Today's target is the DUF7508 domain-containing protein from unclassified Halobaculum, and the binder is a nanobody, with residues counted straight along each chain.

Target sequence: MPIQKRWTKATVENVESRVPEGKGVYELKSFGELVFVGYSRFLRRDLAEVVGRQTPNYFRFQRVEYPEEARRVAARHFDRFVETNGSRPRWNTERP

Starting nanobody, our first template: QVQLQQSGGGLVQAGGSLRLSCAASGRTSSIYATGWFRQAPGKEREFVGGIARIFENATYADSVRGRFTISRDDAKATVYLQMNSLKPEDTAVYYCATGKSLFSLDRPELYDIWGQGTQVTVSS

Structure prediction before any mutation:
């Protein structure tokens, strides 16, 4: 399943109601800018913590079946961002 | 309030190993990430590696990847930097730092509390 095209407002309520628990890729947006691309084996748990503590404005996600697939998809999205923008997303420390 | 106490530095020959400790006290439940930084004389402070609560794995600067390992003991509120295969270029004062950001672990301005620093000297 491809990543959602639309962004969801980053609230704990939206994470709990709209994000299934499972493996996948997630992206964060703040102030009109994609700031992070990552992957997780526990999307709902991790997005809930991120939203509650880091307060991005928006998130979106893509479910995948296998953990290694999650990392590869996140890396592909990261690489595309770097190709387009000339630098990594602001919140990423390293490539996924 | 959080306070950090560092230990474990010293003098070691090239190829040797050291383990640095960063013990937190106070409101340690408010710590979301721990970073390690180092500064050699006449050089700018550089990121060594860091670990955040939501990530399974620590992240590392390229210069130490494969030689250094970060681990944590949540019961002791302590983060460790295991340094193997040490080189003279690793000589520096090492600092641990903690903060509330889960991301951008290589940015020192995002860390609120800093340890006092510990000297590591690697002789050839």
């Amino acid at each position: 399943m491809p990543i959602q095209k639309r962004w969801t407002k980053a609230t704990v309520e939206n994470v709990e109601s709209r994000v299934p628990e499972g493996k996948g890729v997630y992206e964060l947006k703040s102030f009109g800018e994609l700031v992070f691309v990552g992957y997780s084996r526990f999307l709902r748990r991790d997005l809930a913590e991120v939203v509650g503590r880091q307060t991005p404005n928006y998130f979106r996600f893509q479910r995948v079946e296998y953990p290694e697939e999650a990392r590869r998809v996140a890396a592909r999205h990261f690489d595309r961002f770097v190709e387009t923008n000339g630098s990594r997303p602001r919140w990423n420390t390293e490539r996924p | 309030q959080v306070q950090l106490q560092q230990s474990g530095g010293g003098l070691v020959q090239a190829g040797g190993s050291l383990r640095l400790s960063c013990a937190a006290s106070g409101r340690t439940s408010s710590i979301y990430a721990t970073g390690w930084f180092r500064q050699a004389p006449g050089k700018e402070r550089e990121f060594v590696g860091g670990i955040a609560r939501i990530f399974e794995n620590a992240t590392y600067a390229d210069s130490v990847r494969g030689r250094f390992t970060i681990s944590r003991d949540d019961a002791k509120a302590t983060v460790y930097l295991q340094m193997n295969s040490l080189k003279p270029e690793d000589t520096a004062v090492y600092y641990c730092a903690t903060g509330k950001s889960l991301f951008s672990l290589d940015r020192p301005e995002l860390y609120d509390i800093w340890g006092q620093g510990t000297q590591v000297t690697v002789s050839s």

Every structure and every binding outcome here is computed, not measured, and any of them could be mistaken.

The first design carries p.Phe55Tyr/p.Ser101Arg/p.Leu102Val/p.Phe103Val. Binding verdict, these four mutations in the binder: predicted far worse, so the template stays. In the template, Phe55 in CDR2 packs against the target's Phe36. The other three sit in CDR3: Ser101 hydrogen-bonds to the target's Gln54, Leu102 rests on Val50, and Phe103 covers Leu28, Phe36, Val50, Gln54 and Trp91. With the mutations, the model finds no placement it trusts, so there are no new contacts to read. Valine at 103 is smaller and has no aromatic ring, which may cost packing, but four changes came together and none can be blamed alone.

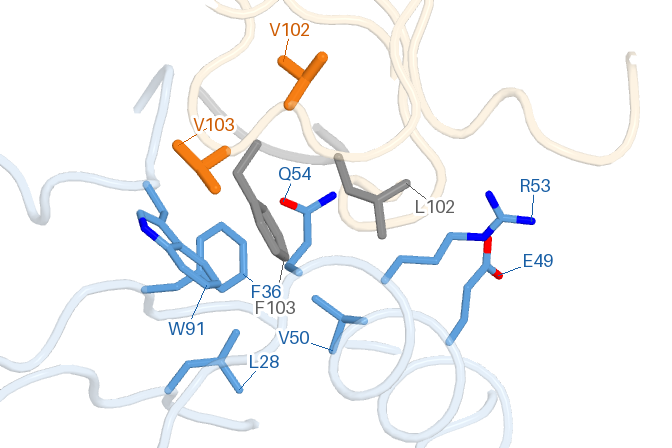
Close-up of p.Phe103Val and p.Leu102Val near the target's Leu28, Phe36, Val50, Gln54 and Trp91, with old side chains gray, new ones orange and target residues blue. Only one of the repeated predictions is pictured each time, with dashes for its possible hydrogen bonds; the text follows the consensus of the predictions, so the two can differ.

Next comes p.Arg53Lys/p.Phe103Leu/p.Asp106Ala/p.Arg107Lys. With these, the binder likely ranks far below the template, which we keep. The binder's Arg53, in CDR2, forms a salt bridge with the target's Glu49. In CDR3, Phe103 covers the patch we just met, Asp106 packs on Thr93, and Arg107 only grazes Arg90. The mutant's pose is too uncertain to interpret. Both lysines keep their positive charge, so the loss of the ring at 103 or of the acid at 106 may matter more, though nothing here separates them.

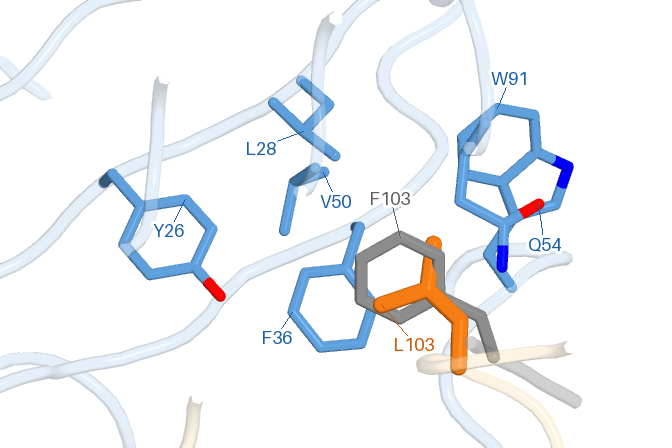
Close-up of p.Phe103Leu with the target's Leu28, Phe36, Val50 and Trp91 among the residues drawn.

Now a single mutation in CDR2, p.Thr59Ser. Predicted affinity for the target after p.Thr59Ser: improved, and this becomes the new template. Thr59 packs on the target's Thr93 and Glu94 and hydrogen-bonds to Glu94. Ser59 does all of that too. Around it, the backbone of the binder's Tyr60 gains a hydrogen bond to Glu94, while the backbone of Ser104 loses one to Thr93. Serine keeps the hydroxyl and sheds a methyl group, which may let the loop sit a little closer. The contacts themselves roughly balance, so they don't fully account for the gain.

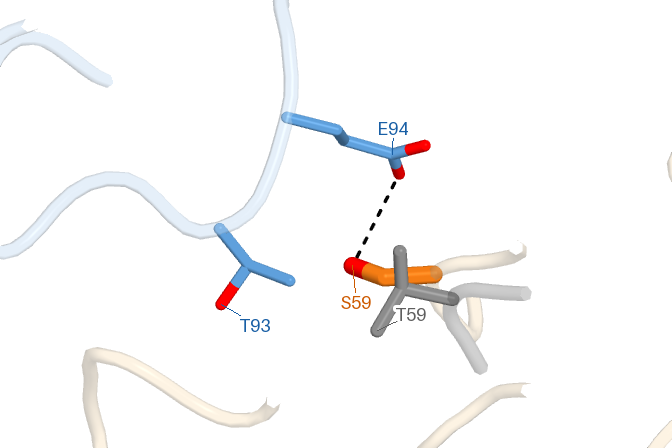
Close-up of p.Thr59Ser beside the target's Thr93 and Glu94.

On that template we try p.Ile54Phe/p.Asp106Phe. Binding verdict, this pair in the binder: predicted far worse, and the template holds. Ile54, in CDR2, packs on the target's Glu49. Asp106, in CDR3, now forms a salt bridge with the target's Arg88 as well as packing on Thr93. With both phenylalanines in, the model loses confidence in how the binder docks. Phenylalanine has no charge to offer Arg88, a likely part of the problem, but the change at 54 may contribute as well.

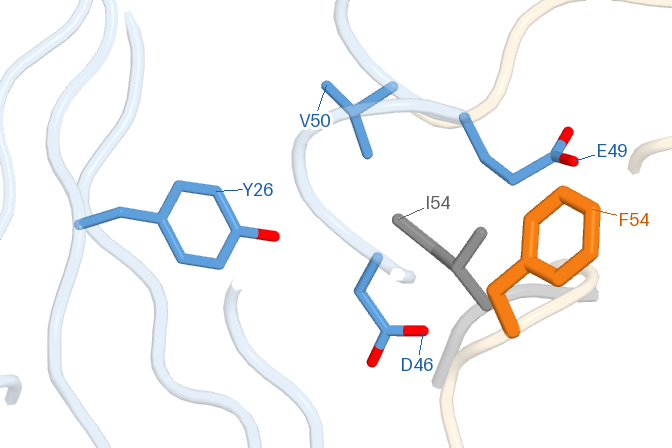
Close-up of p.Ile54Phe with the target's Asp46, Glu49 and Val50 among the residues drawn.

The next design is p.Ser104Asn/p.Arg107Leu, both in CDR3. With this pair, the binder likely ranks below the template, by a plain margin rather than a huge one, and it is not carried forward. This time we can see the pose. Ser104's side chain hydrogen-bonds to the backbone of the target's Arg90. Asn104 keeps that, adds a bond to the backbone of Trp91 and packs on Trp91 too. Arg107 had its own side-chain bond to the backbone of Arg90, whereas Leu107 finds no lasting partner. Losing that polar contact may outweigh what asparagine gains, but the two changes aren't separated.

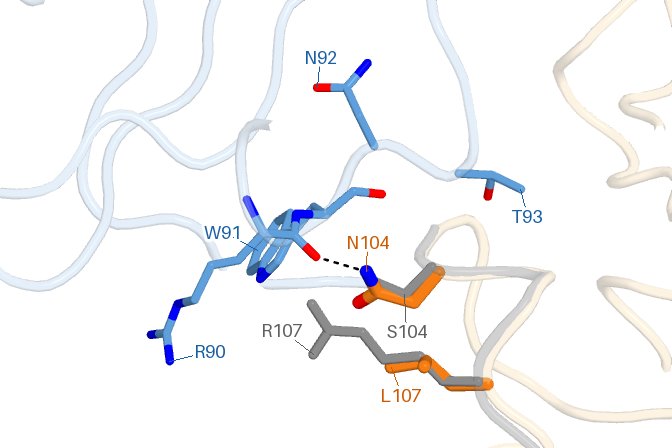
Close-up of p.Ser104Asn and p.Arg107Leu around the target's Arg90, Trp91 and Thr93.

Back to position 59, with p.Ser59Asp/p.Arg107Gln. Predicted affinity for the target after these mutations: heavily reduced, so the template is unchanged. Ser59 packs on the target's Thr93 and Glu94 and hydrogen-bonds to Glu94, while Arg107 bonds to the backbone of Arg90. The mutant gives no dependable pose. Aspartate puts a negative charge next to the target's negative Glu94, and that repulsion is a reasonable suspect, with the change at 107 as a possible accomplice.

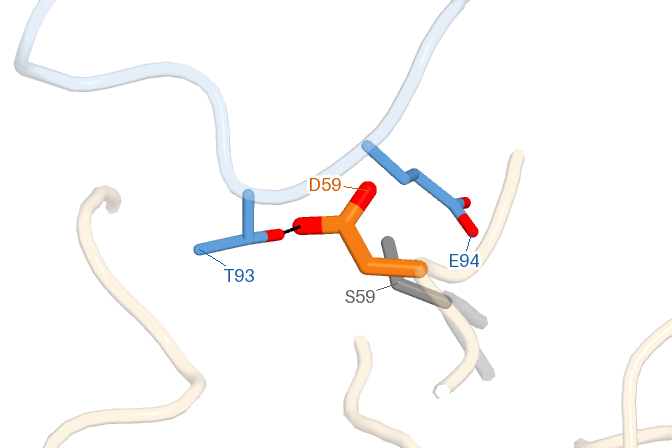
Close-up of p.Ser59Asp beside the target's Thr93 and Glu94.

Then p.Asp106Leu, on its own. Binding verdict, p.Asp106Leu in the binder: predicted far worse, and we stay with the template. Because it's a single change, this one teaches more than the pairs. Asp106 holds a salt bridge with the target's Arg88 and packs on Thr93. Leucine is similar in size but uncharged, so it cannot pair with Arg88, and that is the likeliest reason the model no longer settles on a docked position.

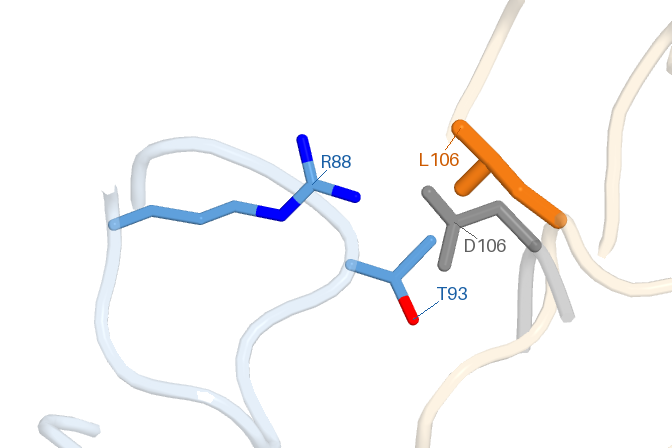
Close-up of p.Asp106Leu with the target's Arg88 and Thr93.

One residue earlier in CDR3, we test p.Leu105Arg. With p.Arg105 in place of leucine, the binder likely ranks far below the template, which stays. Leu105 packs on the target's Thr93, and its backbone hydrogen-bonds to the same residue. The arginine version yields no reliable pose. Arginine is longer and charged, and probably fits poorly where a nonpolar side chain was resting.

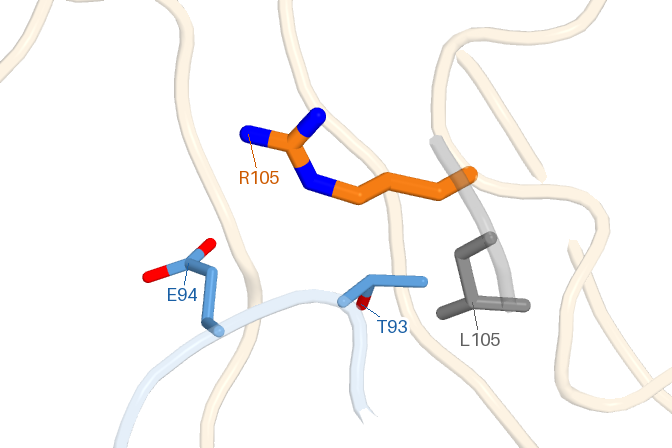
Close-up of p.Leu105Arg with the target's Thr93 and Glu94.

Now p.Phe103Tyr/p.Leu105Ile. Predicted affinity for the target after this pair: far worse, so neither mutation is kept. This one is puzzling, because the pose is clear and looks healthy. Tyr103 touches everything Phe103 touched, from Leu28 to Trp91, and adds a hydrogen bond to the target's Tyr26. Ile105 keeps both of leucine's contacts with Thr93. The losses are elsewhere: the binder's Arg53 no longer packs on Glu49, Ser59 no longer packs on Thr93, and the backbone of Tyr60 drops its bond to Glu94. Tyrosine's polar hydroxyl may sit badly in a largely nonpolar patch, but the contacts don't explain so large a drop.

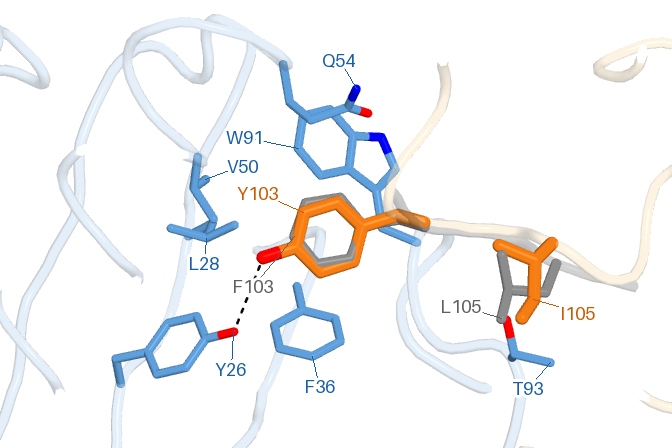
Close-up of p.Phe103Tyr and p.Leu105Ile with the target's Tyr26, Phe36, Val50, Trp91 and Thr93 among the residues drawn.

At position 104 we place a tyrosine, p.Ser104Tyr. Binding verdict, p.Ser104Tyr in the binder: predicted far worse, with the template retained. Ser104 reaches the backbone of the target's Arg90 with its side chain and pairs backbone to backbone with Trp91. With tyrosine there, no trustworthy arrangement emerges. The ring is much larger than serine, and there may simply be too little room for it.

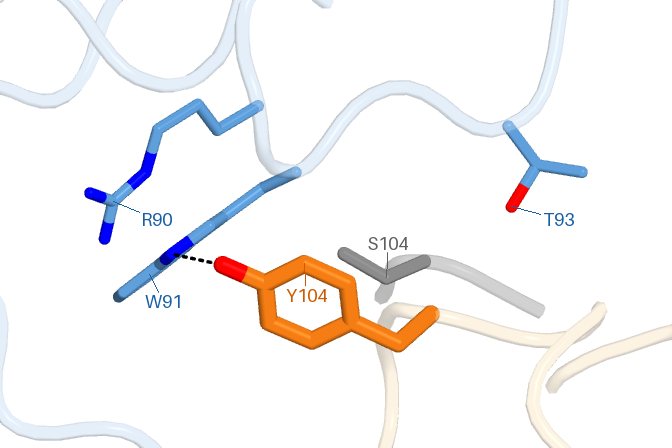
Close-up of p.Ser104Tyr near the target's Arg90, Trp91 and Thr93.

The next design combines p.Phe103Arg/p.Asp106Tyr. With both, the binder likely ranks far below the template, and we move on without them. Phe103 is still packed across Leu28, Phe36, Val50, Gln54 and Trp91, and Asp106 is still paired with the target's Arg88. The mutant's docking is unresolved. Arginine brings charge into a mostly nonpolar patch, and tyrosine removes the charge facing Arg88. Either could hurt, and we can't divide the blame.

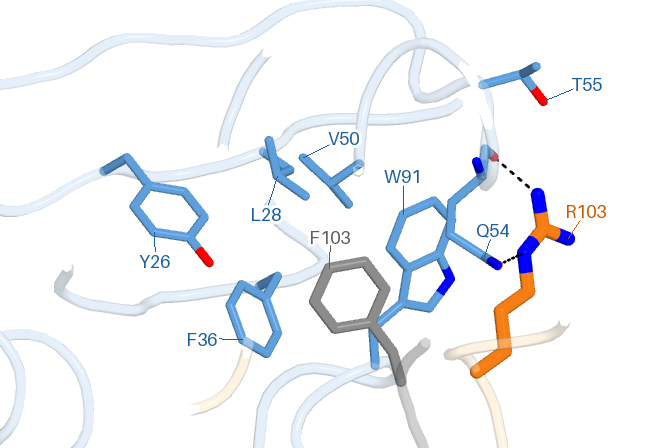
Close-up of p.Phe103Arg with the target's Leu28, Phe36, Val50, Gln54 and Trp91 among the residues drawn.

A broader change follows: p.Phe55Val/p.Glu56Lys/p.Leu102Asn/p.Phe103Tyr. Predicted affinity for the target after these four: greatly reduced, and the template survives. Phe55 packs on the target's Phe36, and Glu56 forms a salt bridge with Arg41. Leu102 packs on Val50, Arg53 and Gln54, with a backbone bond to Gln54. Phe103 has its usual broad contact. No confident picture of the mutant comes back. Lysine at 56 would put like charge against Arg41, a plausible cost, but only one of four candidates.

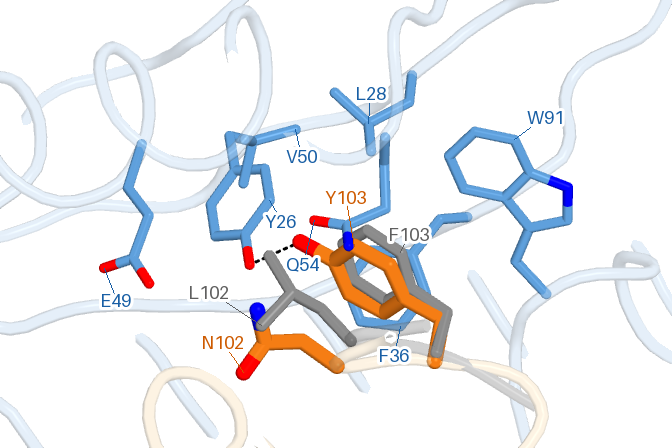
Close-up of p.Phe103Tyr and p.Leu102Asn with the target's Leu28, Phe36, Val50, Gln54 and Trp91 among the residues drawn.

We turn to CDR1 with p.Tyr32Met/p.Asp106Pro. Binding verdict, this pair in the binder: predicted far worse, so the template remains. Tyr32 packs on the target's Arg53 and hydrogen-bonds to it, and Asp106 pairs with Arg88. The mutant cannot be placed with confidence. Proline, like leucine before it, has no charge for Arg88, so position 106 is the stronger suspect. The effect of methionine at 32 stays unknown.

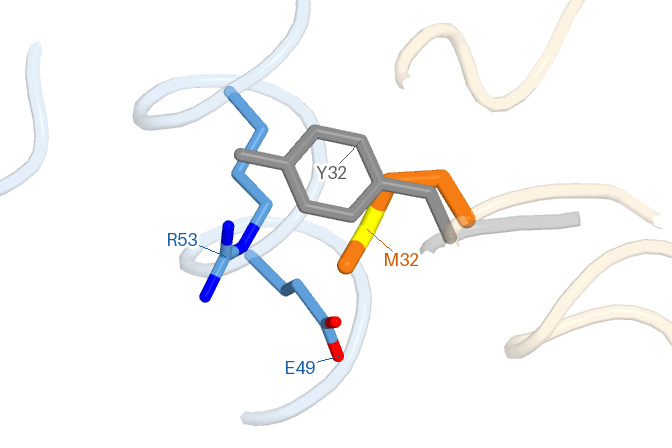
Close-up of p.Tyr32Met with the target's Glu49 and Arg53.

Position 104 again, now p.Ser104Ile alone. With p.Ser104Ile, the binder likely ranks far below the template, and serine stays. The contacts at stake are the same, the side-chain bond to the backbone of Arg90 and the backbone pairing with Trp91. The model offers no firm pose for isoleucine, which is bulkier than serine and may crowd this spot, as tyrosine might.

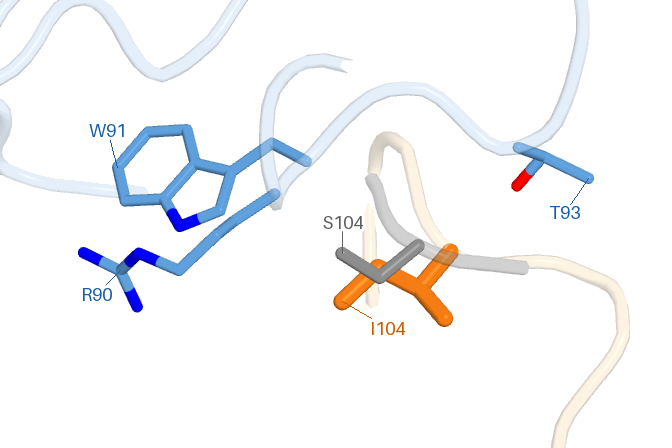
Close-up of p.Ser104Ile near the target's Arg90, Trp91 and Thr93.

Next, p.Tyr32Leu/p.Ser104Pro. Predicted affinity for the target after this pair: improved, and both mutations enter the template. Leu32 still packs on the target's Arg53 but gives up the hydrogen bond. Pro104 loses serine's bonds to Arg90 and Trp91 and packs on Trp91 instead. Nearby, Leu102 shifts its packing from Gln54 to Glu49, Phe103's backbone gains a bond to Gln54, and Tyr60's backbone loses its bond to Glu94. Proline is compact and nonpolar, which may suit the face of a tryptophan. We can't say which of the two mutations brings the gain.

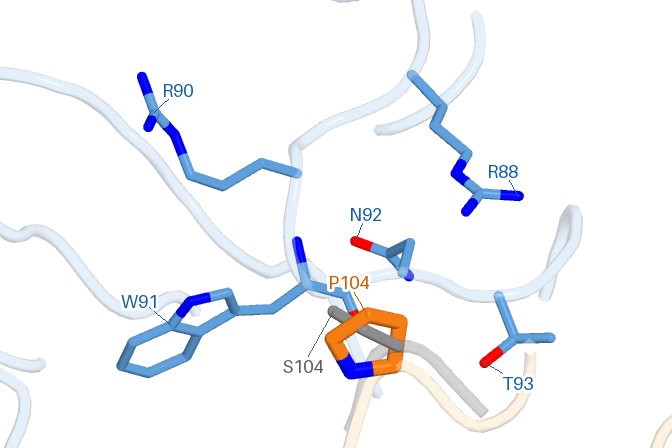
Close-up of p.Ser104Pro with the target's Arg90, Trp91 and Thr93 among the residues drawn.

From there we go to p.Pro104Met/p.Asp106Tyr. Binding verdict, this pair in the binder: predicted far worse, and the template keeps its proline and aspartate. Here the pose is readable, and Met104 looks busy: it packs on the target's Arg90 and Trp91, and its backbone bonds to Trp91 and Thr93. Tyr106 still packs on Thr93, but the salt bridge with Arg88 is gone. That missing charge pair probably weighs more than the added contacts, although methionine's own effect is not isolated.

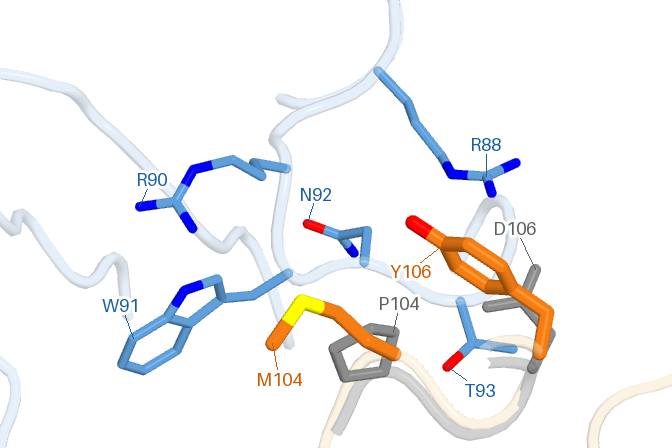
Close-up of p.Pro104Met and p.Asp106Tyr with the target's Arg88, Arg90, Trp91 and Thr93 among the residues drawn.

Then p.Phe55Gly/p.Lys100Arg/p.Ser101Phe/p.Phe103Trp. With these four, the binder likely ranks above the template and replaces it. Gly55 gives up the packing on the target's Phe36. Arg100, like the lysine before it, has no steady partner, and Phe101 only brushes Gln54, as serine did. Trp103 packs on Phe36, Val50 and Trp91 and keeps its backbone bond to Gln54, but leaves Leu28. Elsewhere, Ile54 adds Asp46, Glu56 adds Tyr39, and Leu102 trades Glu49 for Gln54. Tryptophan keeps a large aromatic surface at 103, which may help, but the four changes arrive together.

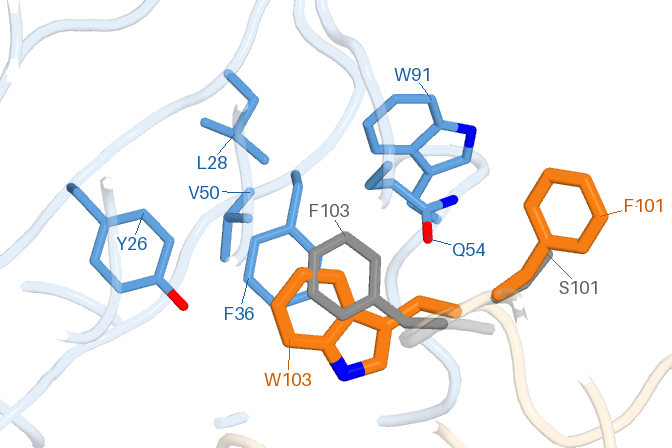
Close-up of p.Phe103Trp and p.Ser101Phe with the target's Phe36, Val50, Gln54 and Trp91 among the residues drawn.

That last template is the overall best, predicted to bind far better than the starting nanobody. It carries p.Tyr32Leu/p.Phe55Gly/p.Thr59Ser/p.Lys100Arg/p.Ser101Phe/p.Phe103Trp/p.Ser104Pro.

Final sequence: QVQLQQSGGGLVQAGGSLRLSCAASGRTSSILATGWFRQAPGKEREFVGGIARIGENASYADSVRGRFTISRDDAKATVYLQMNSLKPEDTAVYYCATGRFLWPLDRPELYDIWGQGTQVTVSS

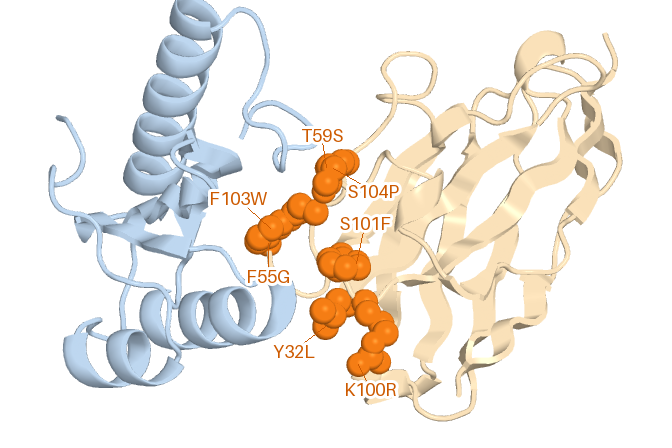
The whole final complex, target pale blue and binder pale orange, with the side chains that differ from the start shown as orange spheres.

So what does this target want from a binder? The predictions favor a large, nonpolar aromatic at 103, against Phe36, Val50 and Trp91. Phenylalanine and tryptophan both serve; valine, leucine, arginine and tyrosine all appear in designs that fall far behind, though never alone.

At 106 they favor aspartate, facing Arg88. Every replacement tried sits in a far weaker design, and leucine shows it by itself. At 105, keep leucine on Thr93 and avoid arginine; isoleucine is untested alone. At 104, stay compact: serine works and proline sits in the best design, while tyrosine and isoleucine each fail badly on their own in the model.

In CDR2, the predictions favor a small hydroxyl at 59, with serine ahead of threonine, and probably no negative charge beside Glu94. Arg53 opposite Glu49, and Glu56 opposite Arg41, look worth keeping as charge pairs, as does the framework's Arg65 opposite Glu94, though none of the three has been tested alone. Leu102 and Ile54 supply nonpolar packing, on the same caution.

Some positions look forgiving. Leucine can stand in for tyrosine at 32, and glycine for phenylalanine at 55, at least in the company they kept. Position 107 remains open. The broad lesson is to match charge with opposite charge, keep the aromatic anchor, and not trust a longer list of contacts by itself: two designs here had busy, readable interfaces and were still predicted to bind far worse.